The target here is a minor tail protein from Godonkavirus, possibly just one domain of it. The binder is a nanobody, a single antibody domain that usually grips its target with three variable loops. Every structure below is modelled, and every effect on binding comes from a computed interface score, not from an experiment.

Target sequence: MIVELNRLDVRYVDDIIEMQGPRWYQDRDGDIWQTRLVDGNVQVRMIRQTGKWYSNDTPWHAISEWLDDSARHRRYAPYVVVRSLPEDTPEWLHTNFRKTIAYLQGE

Starting nanobody: QVQLVESGGGLVQAGGSLRLSCAASGRISSSYYMGWFRQAPGKEREFVAAISLRGGNTYYADSVKGRFTISRDNAKNTVYLQMNSLKPEDTAVYYCAAMAPWLGKFYDPLDYDYWGQGTQVTVSS

Modelled complex:
Amino acid sequence: MIVELNRLDVRYVDDIIEMQGPRWYQDRDGDIWQTRLVDGNVQVRMIRQTGKWYSNDTPWHAISEWLDDSARHRRYAPYVVVRSLPEDTPEWLHTNFRKTIAYLQGE
Amino acid sequence: QVQLVESGGGLVQAGGSLRLSCAASGRISSSYYMGWFRQAPGKEREFVAAISLRGGNTYYADSVKGRFTISRDNAKNTVYLQMNSLKPEDTAVYYCAAMAPWLGKFYDPLDYDYWGQGTQVTVSS
């Protein structure tokens, strides 16, 4: 029951510094961002831009590195939590997406 | 901390080729993106091409796909734009730019932190 796990109106953010992990977010341009938790800290990376999927070796960045860049990243708001596997998602991301959805269901 | 210097611009006949170079001074890590933008008189600066320095992935504006190639020489700390089949509408000042680290969009000039001075490319009909 997706409604009880996740009220969609609380599953978006207006800035990268507000993101939580693990999540996938889609921004206003349709680009996709991935987050994870490492020792309690949120890390973020973009995994799709302009319809093109990034490679597995795309670097992660601590979300705290961007505290001074709010004006830049607010230009792409809203960042909406992705709940369905996007079409044409590369196979290397499928397991991560399934784990991400399982995590959200256990919240 | 990073300075970018473009070279290779000039006057060329339609159908010709030019190769632009962007030499970076200072330290550029493998997490940087580098891109080329251009600005024609009376127009806004537009995205041309970008390369991810870690994975070597390349990205192009639709107007230049198949004609332009972005590449990098890691040993020389230099990024190139090979421009083939040039058209008069390619006339512009071409700017090299670097985004470090990549928490931005490679097609958006506002996300690039470092810029070169620009080099003029003029394509005569």

Residues are numbered straight along each chain. The starting design has a long third loop, rich in aromatic and charged side chains. How it sits is an open question: the model doesn't settle on a trustworthy placement against the target, so its contacts can't be read residue by residue. It serves as the first baseline, and each round tests swaps against the best design so far.

What happens if the third loop gives up two charges, with lysine 105 to asparagine and aspartate 113 to glutamine? The old contacts of both residues are unresolved. The pair ranks worse, so the baseline stays. The new side chains aren't placed reliably either, so the contacts offer no explanation.

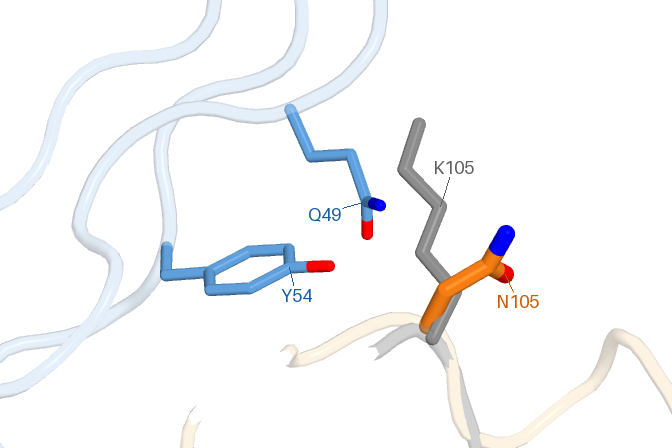
Lysine 105 to asparagine, with the old side chain in gray, the new one in orange and the target's Gln49 and Tyr54 in blue; the old binder is laid onto the new pose. In every panel, a dashed line is a polar contact in that particular model; some don't hold up in repeat predictions, and the text doesn't count them.

Can the middle of that loop take phenylalanine 106 to isoleucine and tyrosine 107 to arginine? Neither original residue has a dependable contact. Predicted affinity stays about level, and the baseline is kept. Both new residues now make backbone hydrogen bonds to the target's Gln49, while Ile106 packs against Tyr54 and Arg107 against Gln49 and Lys52. Arginine beside a target lysine is a doubtful match in charge, which may offset some of the benefit.

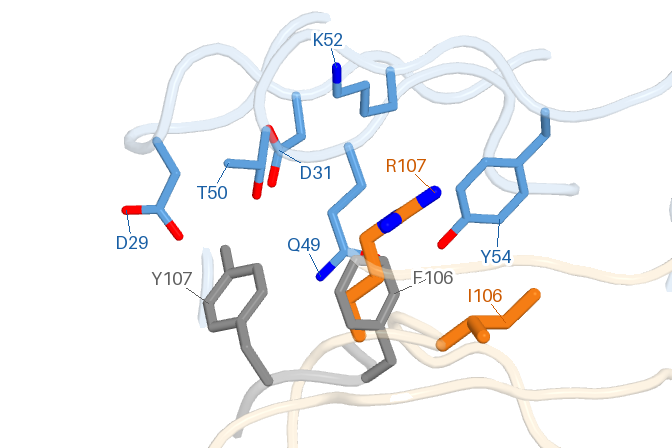
Phenylalanine 106 to isoleucine and tyrosine 107 to arginine, near the target's Gln49, Lys52 and Tyr54.

Does a more flexible greasy side chain help at the start of the third loop, with leucine 103 to methionine? The leucine's surroundings are unclear in the baseline. The swap is expected to leave affinity nearly unchanged, and it isn't carried forward. Methionine has no reliable contacts to report, but the two side chains are similar in size and both nonpolar, which fits the small effect.

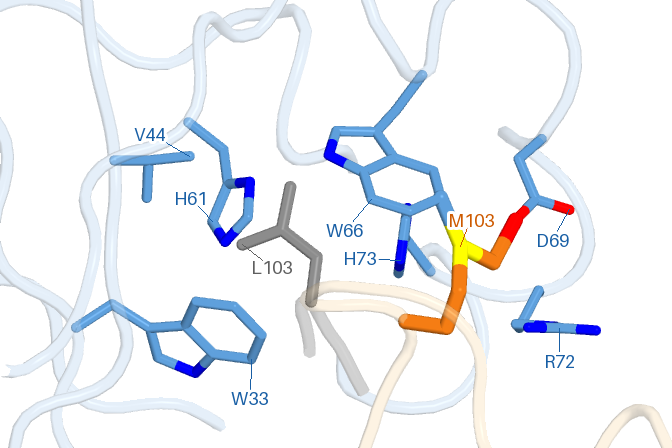
Leucine 103 to methionine, with the target's Trp33, Val44, His61 and Trp66 among the residues drawn.

What if the first loop gains a positive charge through tyrosine 33 to arginine, while the third loses a negative one through aspartate 113 to alanine? The model can't say what either old residue touches. The design ranks level with the baseline, which remains in place. The new contacts are equally uncertain, so the result says little about either position alone.

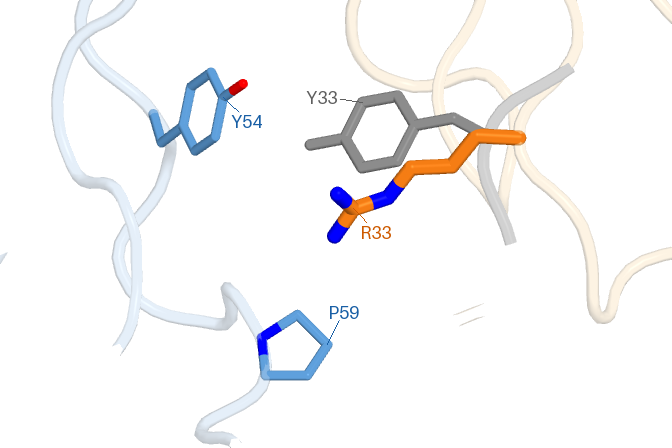
Tyrosine 33 to arginine, with the target's Tyr54 and Pro59.

Could an acid replace a greasy residue late in the third loop, with leucine 110 to glutamate? The leucine has no clear partner so far. Predicted affinity barely moves, so the swap is left behind. Glutamate's contacts are unresolved too, and the reason stays open.

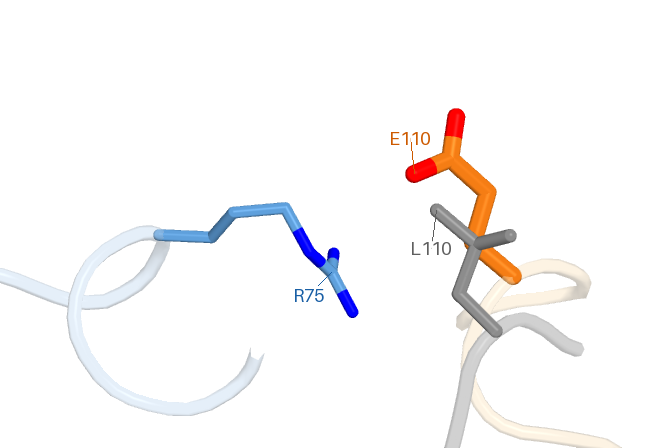
Leucine 110 to glutamate, beside the target's Arg75.

Are the hydroxyl of one residue and the charge of the next needed? This round makes tyrosine 107 to phenylalanine and aspartate 108 to serine, both in the third loop and both without established contacts. The pair is predicted to bind about as well as the baseline, which stays. Nothing in the new pose is firm enough to explain why.

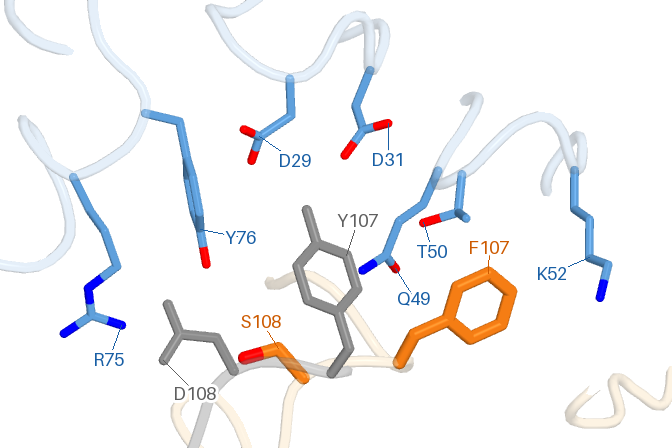
Tyrosine 107 to phenylalanine and aspartate 108 to serine, near the target's Gln49, Lys52 and Arg75.

How does the third loop take a stiffer backbone? Glycine 104 to proline is tried alongside tyrosine 33 to arginine, with the old contacts of both still unresolved. The combination is expected to reduce affinity, so the baseline holds. Arginine 33 already appeared in a pair that changed little, which hints at the proline without proving it. Proline is far more rigid than glycine, and the loop may not tolerate that here.

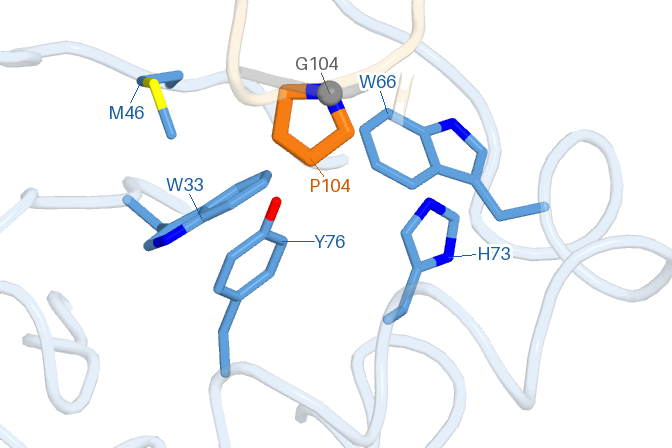
Glycine 104 to proline, with the target's Trp33, Met46, Trp66 and His73 among the residues drawn.

And if proline goes in two positions earlier? Tryptophan 102 to proline joins serine 31 to aspartate in the first loop; neither old residue has a trustworthy contact. This time predicted affinity rises, and both swaps carry forward. Asp31 now packs on the target's Pro59, and Pro102 on His61, Glu65 and Trp66. A compact nonpolar residue plausibly suits the surface beside Trp66, though the pair can't be divided.

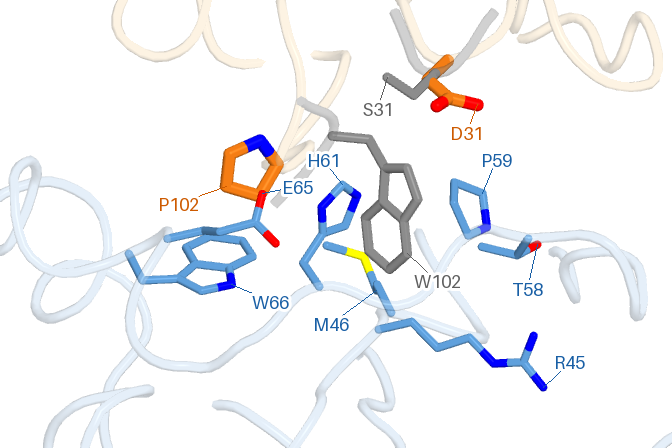
Serine 31 to aspartate and tryptophan 102 to proline, near the target's Pro59, His61, Glu65 and Trp66.

The baseline's contacts can now be read. Does a larger aromatic ring help in the second loop, with tyrosine 59 to tryptophan? The tyrosine packs on the target's Lys52. Affinity is predicted to stay much the same, and the tyrosine is kept. Trp59 still covers Lys52 and adds Tyr54, but Gly104 loses its backbone hydrogen bond to Gln49, which may cancel the extra packing.

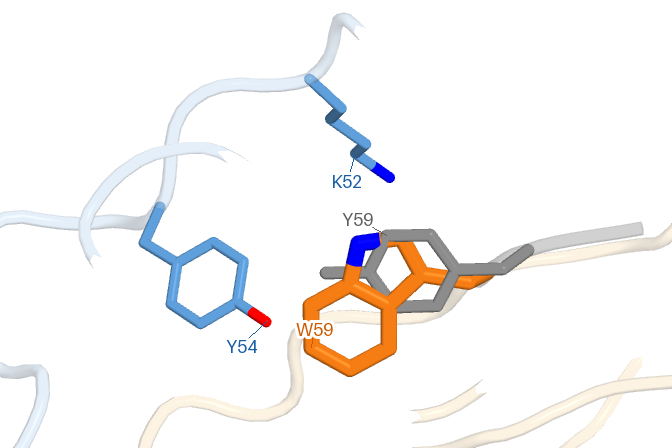
Tyrosine 59 to tryptophan, against the target's Lys52 and Tyr54.

What if two charged residues of the third loop turn greasy, with lysine 105 to isoleucine and aspartate 113 to tryptophan? Lys105 forms salt bridges with the target's Asp27, Asp29 and Asp31, and packs on Asp31, Met46, Gln49 and Tyr76. Asp113 pairs with Arg72. The result is a large predicted loss, and the baseline is unchanged. Neither replacement settles into a reliable contact. Neither can form a salt bridge, which likely leaves charged target residues unanswered.

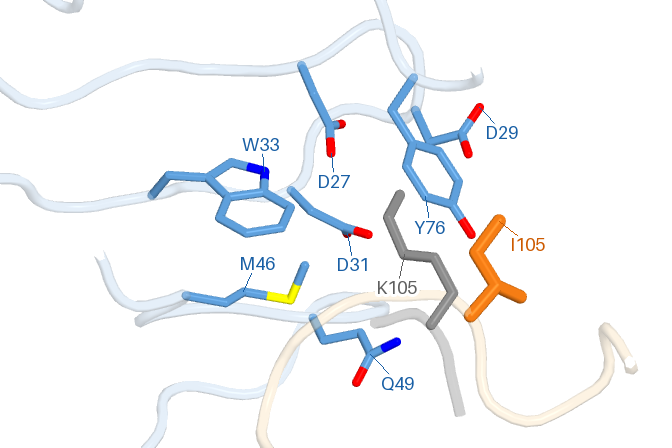
Lysine 105 to isoleucine, facing the target's Asp27, Asp29 and Asp31.

Can the second loop use more nonpolar surface, through serine 52 to leucine and arginine 54 to tyrosine? Ser52 has no steady partner, and Arg54 only grazes the target's Asp57 and Pro59. The pair ranks better and becomes the baseline. Leu52 packs on Pro59, Tyr54 settles against Asp57 and Pro59, and Asp31 of the binder gains His61. Asp108 gives up a salt bridge with Arg75, but the added nonpolar contact probably outweighs it.

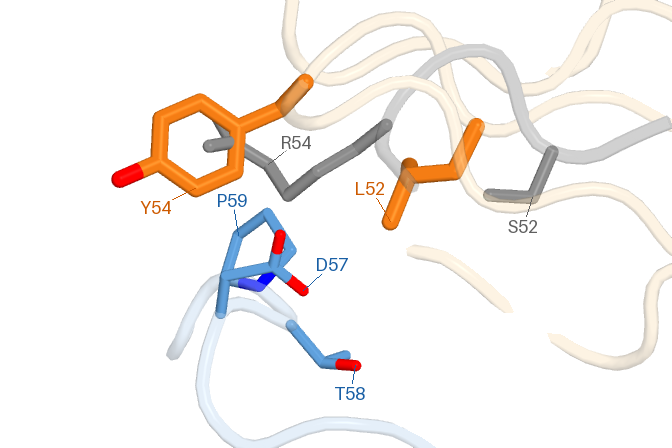
Serine 52 to leucine and arginine 54 to tyrosine, near the target's Asp57, Thr58 and Pro59.

Does leucine 110 to glutamate fare differently now that the leucine is seen packing on the target's Arg75? Not noticeably: predicted affinity is again about the same, and leucine stays. Glu110 forms a salt bridge with Arg75, so an attraction between charges seems to replace the packing without improving on it.

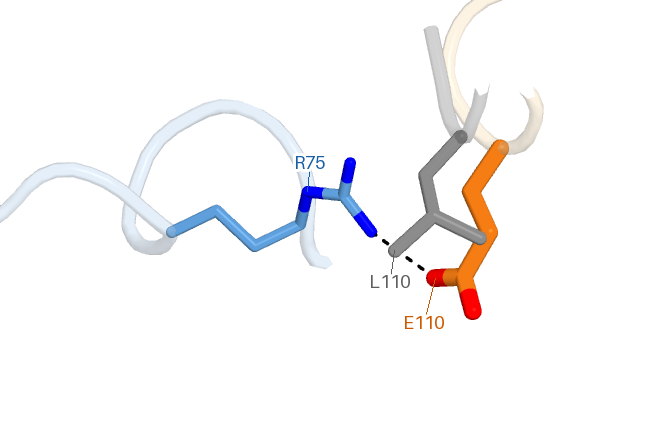
Leucine 110 to glutamate, with the target's Arg75.

What about the opposite trade next door, aspartate 111 to leucine? The aspartate has a salt bridge with the target's Arg75, and it packs on Arg72 and makes a backbone hydrogen bond to it. Removing that charge brings a large predicted gain, and Leu111 joins the baseline. It packs on Arg72 and His73. The whole pose also shifts: Tyr33 gains a hydrogen bond to Gln49, Leu52 reaches the target's Tyr54, and Asn57 bonds to the backbone of Trp53. The swap acts alone, but its benefit may come through this resettling as much as through leucine's own packing.

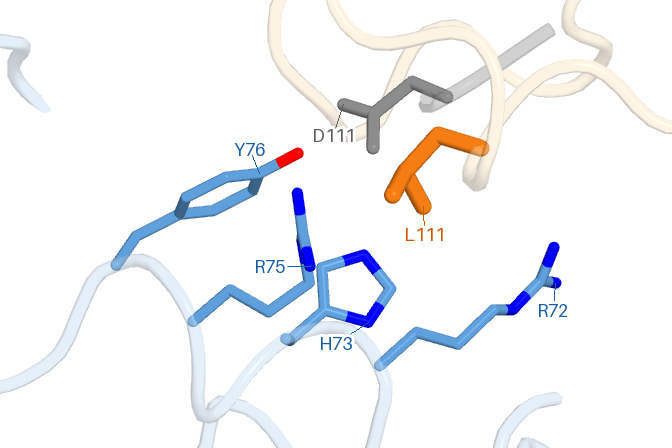
Aspartate 111 to leucine, near the target's Arg72, His73 and Arg75.

Would more polar reach and a bigger ring help the third loop, with proline 101 to glutamine and phenylalanine 106 to tryptophan? Pro101 packs on the target's His61 and Trp66. Phe106 packs on Gln49 and Thr50 and makes a backbone hydrogen bond to Gln49. Together the swaps are expected to reduce affinity, so neither is kept. Gln101 does bond to Trp66 and Arg72, and Trp106 adds a bond to Thr50. Elsewhere, though, Asp113 loses its salt bridge with Arg72 and Leu110 its backbone bond to the same residue, which may cost more than the new bonds return.

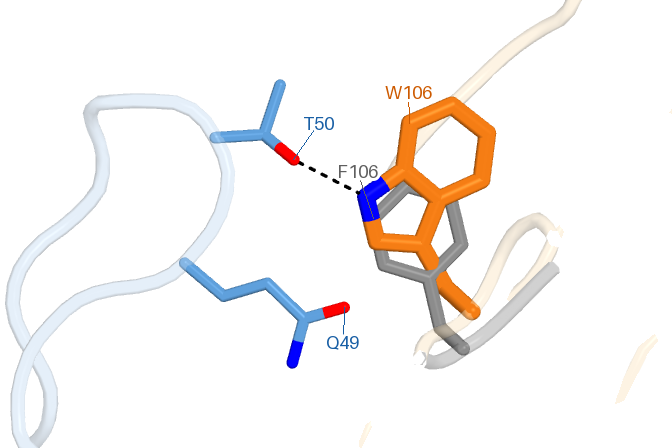
Phenylalanine 106 to tryptophan, near the target's Gln49 and Thr50.

How exact must the greasy residues be? Leucine 103 to isoleucine is paired with leucine 110 to serine. Leu103 packs on the target's Trp33, Arg45, His61 and Trp66, with a backbone hydrogen bond to His73; Leu110 packs on Arg75 and makes a backbone bond to Arg72. Predicted affinity falls sharply, and the baseline stands. Ser110 keeps the bond to Arg72 and gains one to Arg75, whereas Ile103 is left with faint contact to Met46 and Trp66. Position 110 took glutamate without harm earlier, so the lost packing at 103 is the likelier cause.

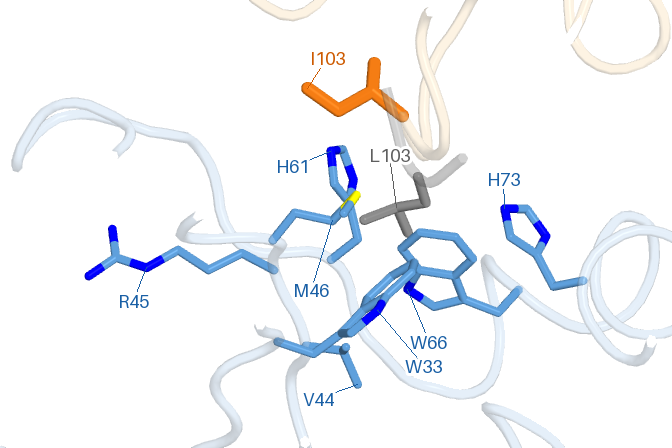
Leucine 103 to isoleucine, with the target's Trp33, Arg45, His61, Trp66 and His73 among the residues drawn.

What if an aromatic ring moves from one loop to another, with tyrosine 33 to isoleucine and leucine 111 to tyrosine? Tyr33 hydrogen-bonds to the target's Gln49 and Tyr54, while Leu111 packs on Arg72 and His73. This pair ranks far worse and is dropped. Tyr111 keeps its neighbors and adds Tyr76 and a hydrogen bond to His73, but Ile33 finds no steady partner. That makes the loss at 33 a suspect, though the two swaps remain entangled.

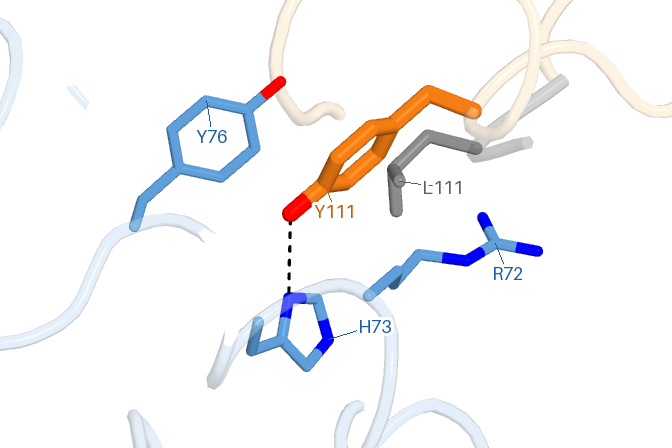
Leucine 111 to tyrosine, near the target's Arg72, His73 and Tyr76.

Does position 33 need its hydroxyl, or only its ring? Tyrosine 33 to phenylalanine tests this, together with a second try of tyrosine 59 to tryptophan. Tyr33 bonds to the target's Gln49 and Tyr54, and Tyr59 packs on Lys52. The pair is expected to enhance affinity, and both swaps enter the baseline. Phe33 merely brushes Gln49 and Tyr54, so its lost hydrogen bonds seem affordable. Trp59 packs on Thr50, Lys52 and Tyr54 and bonds to the backbone of Gln49; its larger aromatic surface is a plausible source of the gain.

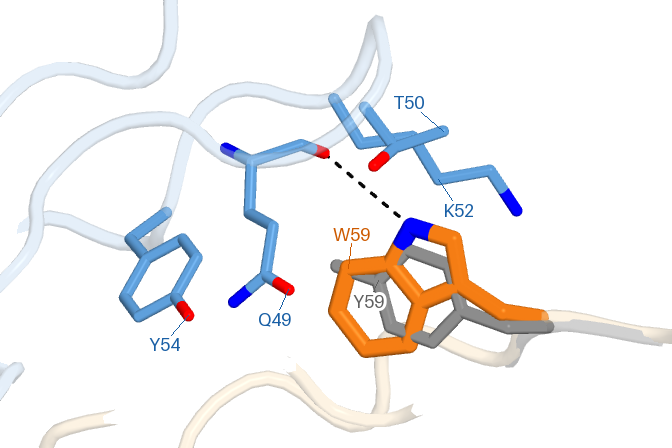
Tyrosine 59 to tryptophan, among the target's Gln49, Thr50, Lys52 and Tyr54.

Can the second loop become greasier still, with leucine 52 to phenylalanine and threonine 58 to leucine? Leu52 packs on the target's Tyr54, and Thr58 makes a backbone hydrogen bond to Lys52. The design ranks worse, and the baseline keeps both original residues. Phe52 and Leu58 hold those same contacts, while Trp59 loses its packing on Thr50. That is a small change, and the contacts don't fully account for the drop.

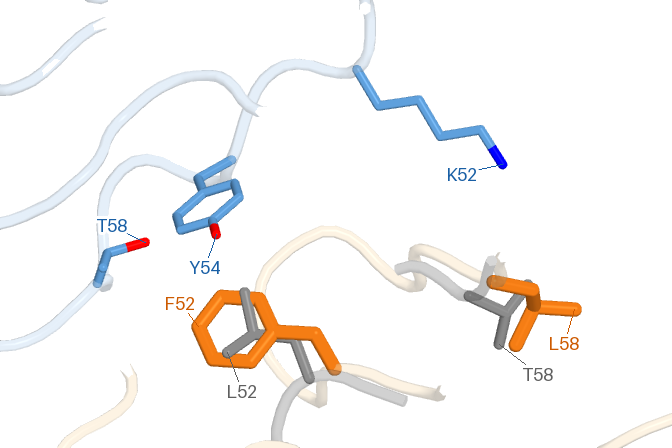
Leucine 52 to phenylalanine and threonine 58 to leucine, near the target's Lys52 and Tyr54.

The best design overall is therefore the one carrying Asp31, Phe33, Leu52, Tyr54, Trp59, Pro102 and Leu111. It ranks far better than the start, and its modelled interface is now confident.

Final nanobody: QVQLVESGGGLVQAGGSLRLSCAASGRISSDYFMGWFRQAPGKEREFVAAILLYGGNTWYADSVKGRFTISRDNAKNTVYLQMNSLKPEDTAVYYCAAMAPPLGKFYDPLLYDYWGQGTQVTVSS

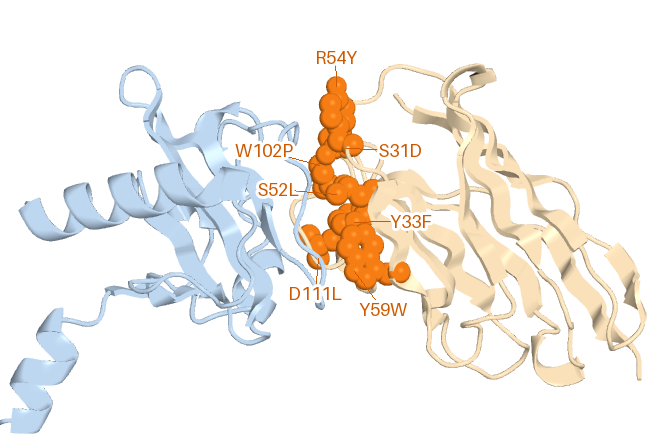
The whole final complex, with the target in pale blue, the binder in pale orange and the side chains that differ from the start as orange spheres.

What does this target want from a binder? The predictions favor a third loop that combines greasy packing with well-placed charge. Position 103 wants leucine, set among the target's Trp33, Val44, Arg45, His61 and Trp66; methionine made little difference early on, but isoleucine came with a steep predicted loss. Position 111 favors leucine over aspartate, the clearest single-swap result here. Position 105 appears to want lysine, facing Asp27, Asp29 and Asp31: both pairs that removed it ranked worse, although position 113 changed each time too. Asp113 pairs with Arg72, but its own importance is unsettled, since alanine there did no visible harm in the start. Position 110 is forgiving, with leucine and glutamate ranking alike.

In the second loop, Leu52 and Tyr54 supply nonpolar and aromatic contact around Tyr54, Asp57 and Pro59 of the target, and Trp59 covers Thr50, Lys52 and Tyr54. Tryptophan 59 paid off only alongside Phe33, so that credit is shared, as it is for Asp31 and Pro102.

The predictions advise against trading Lys105 for a neutral residue or Leu103 for isoleucine. They also urge caution with proline at 104, isoleucine at 33, glutamine at 101 and extra bulk at 52, 58 or 106, all of which were tested only in pairs. More contacts on paper didn't always mean a better rank: what a swap disturbs elsewhere seems to matter as well.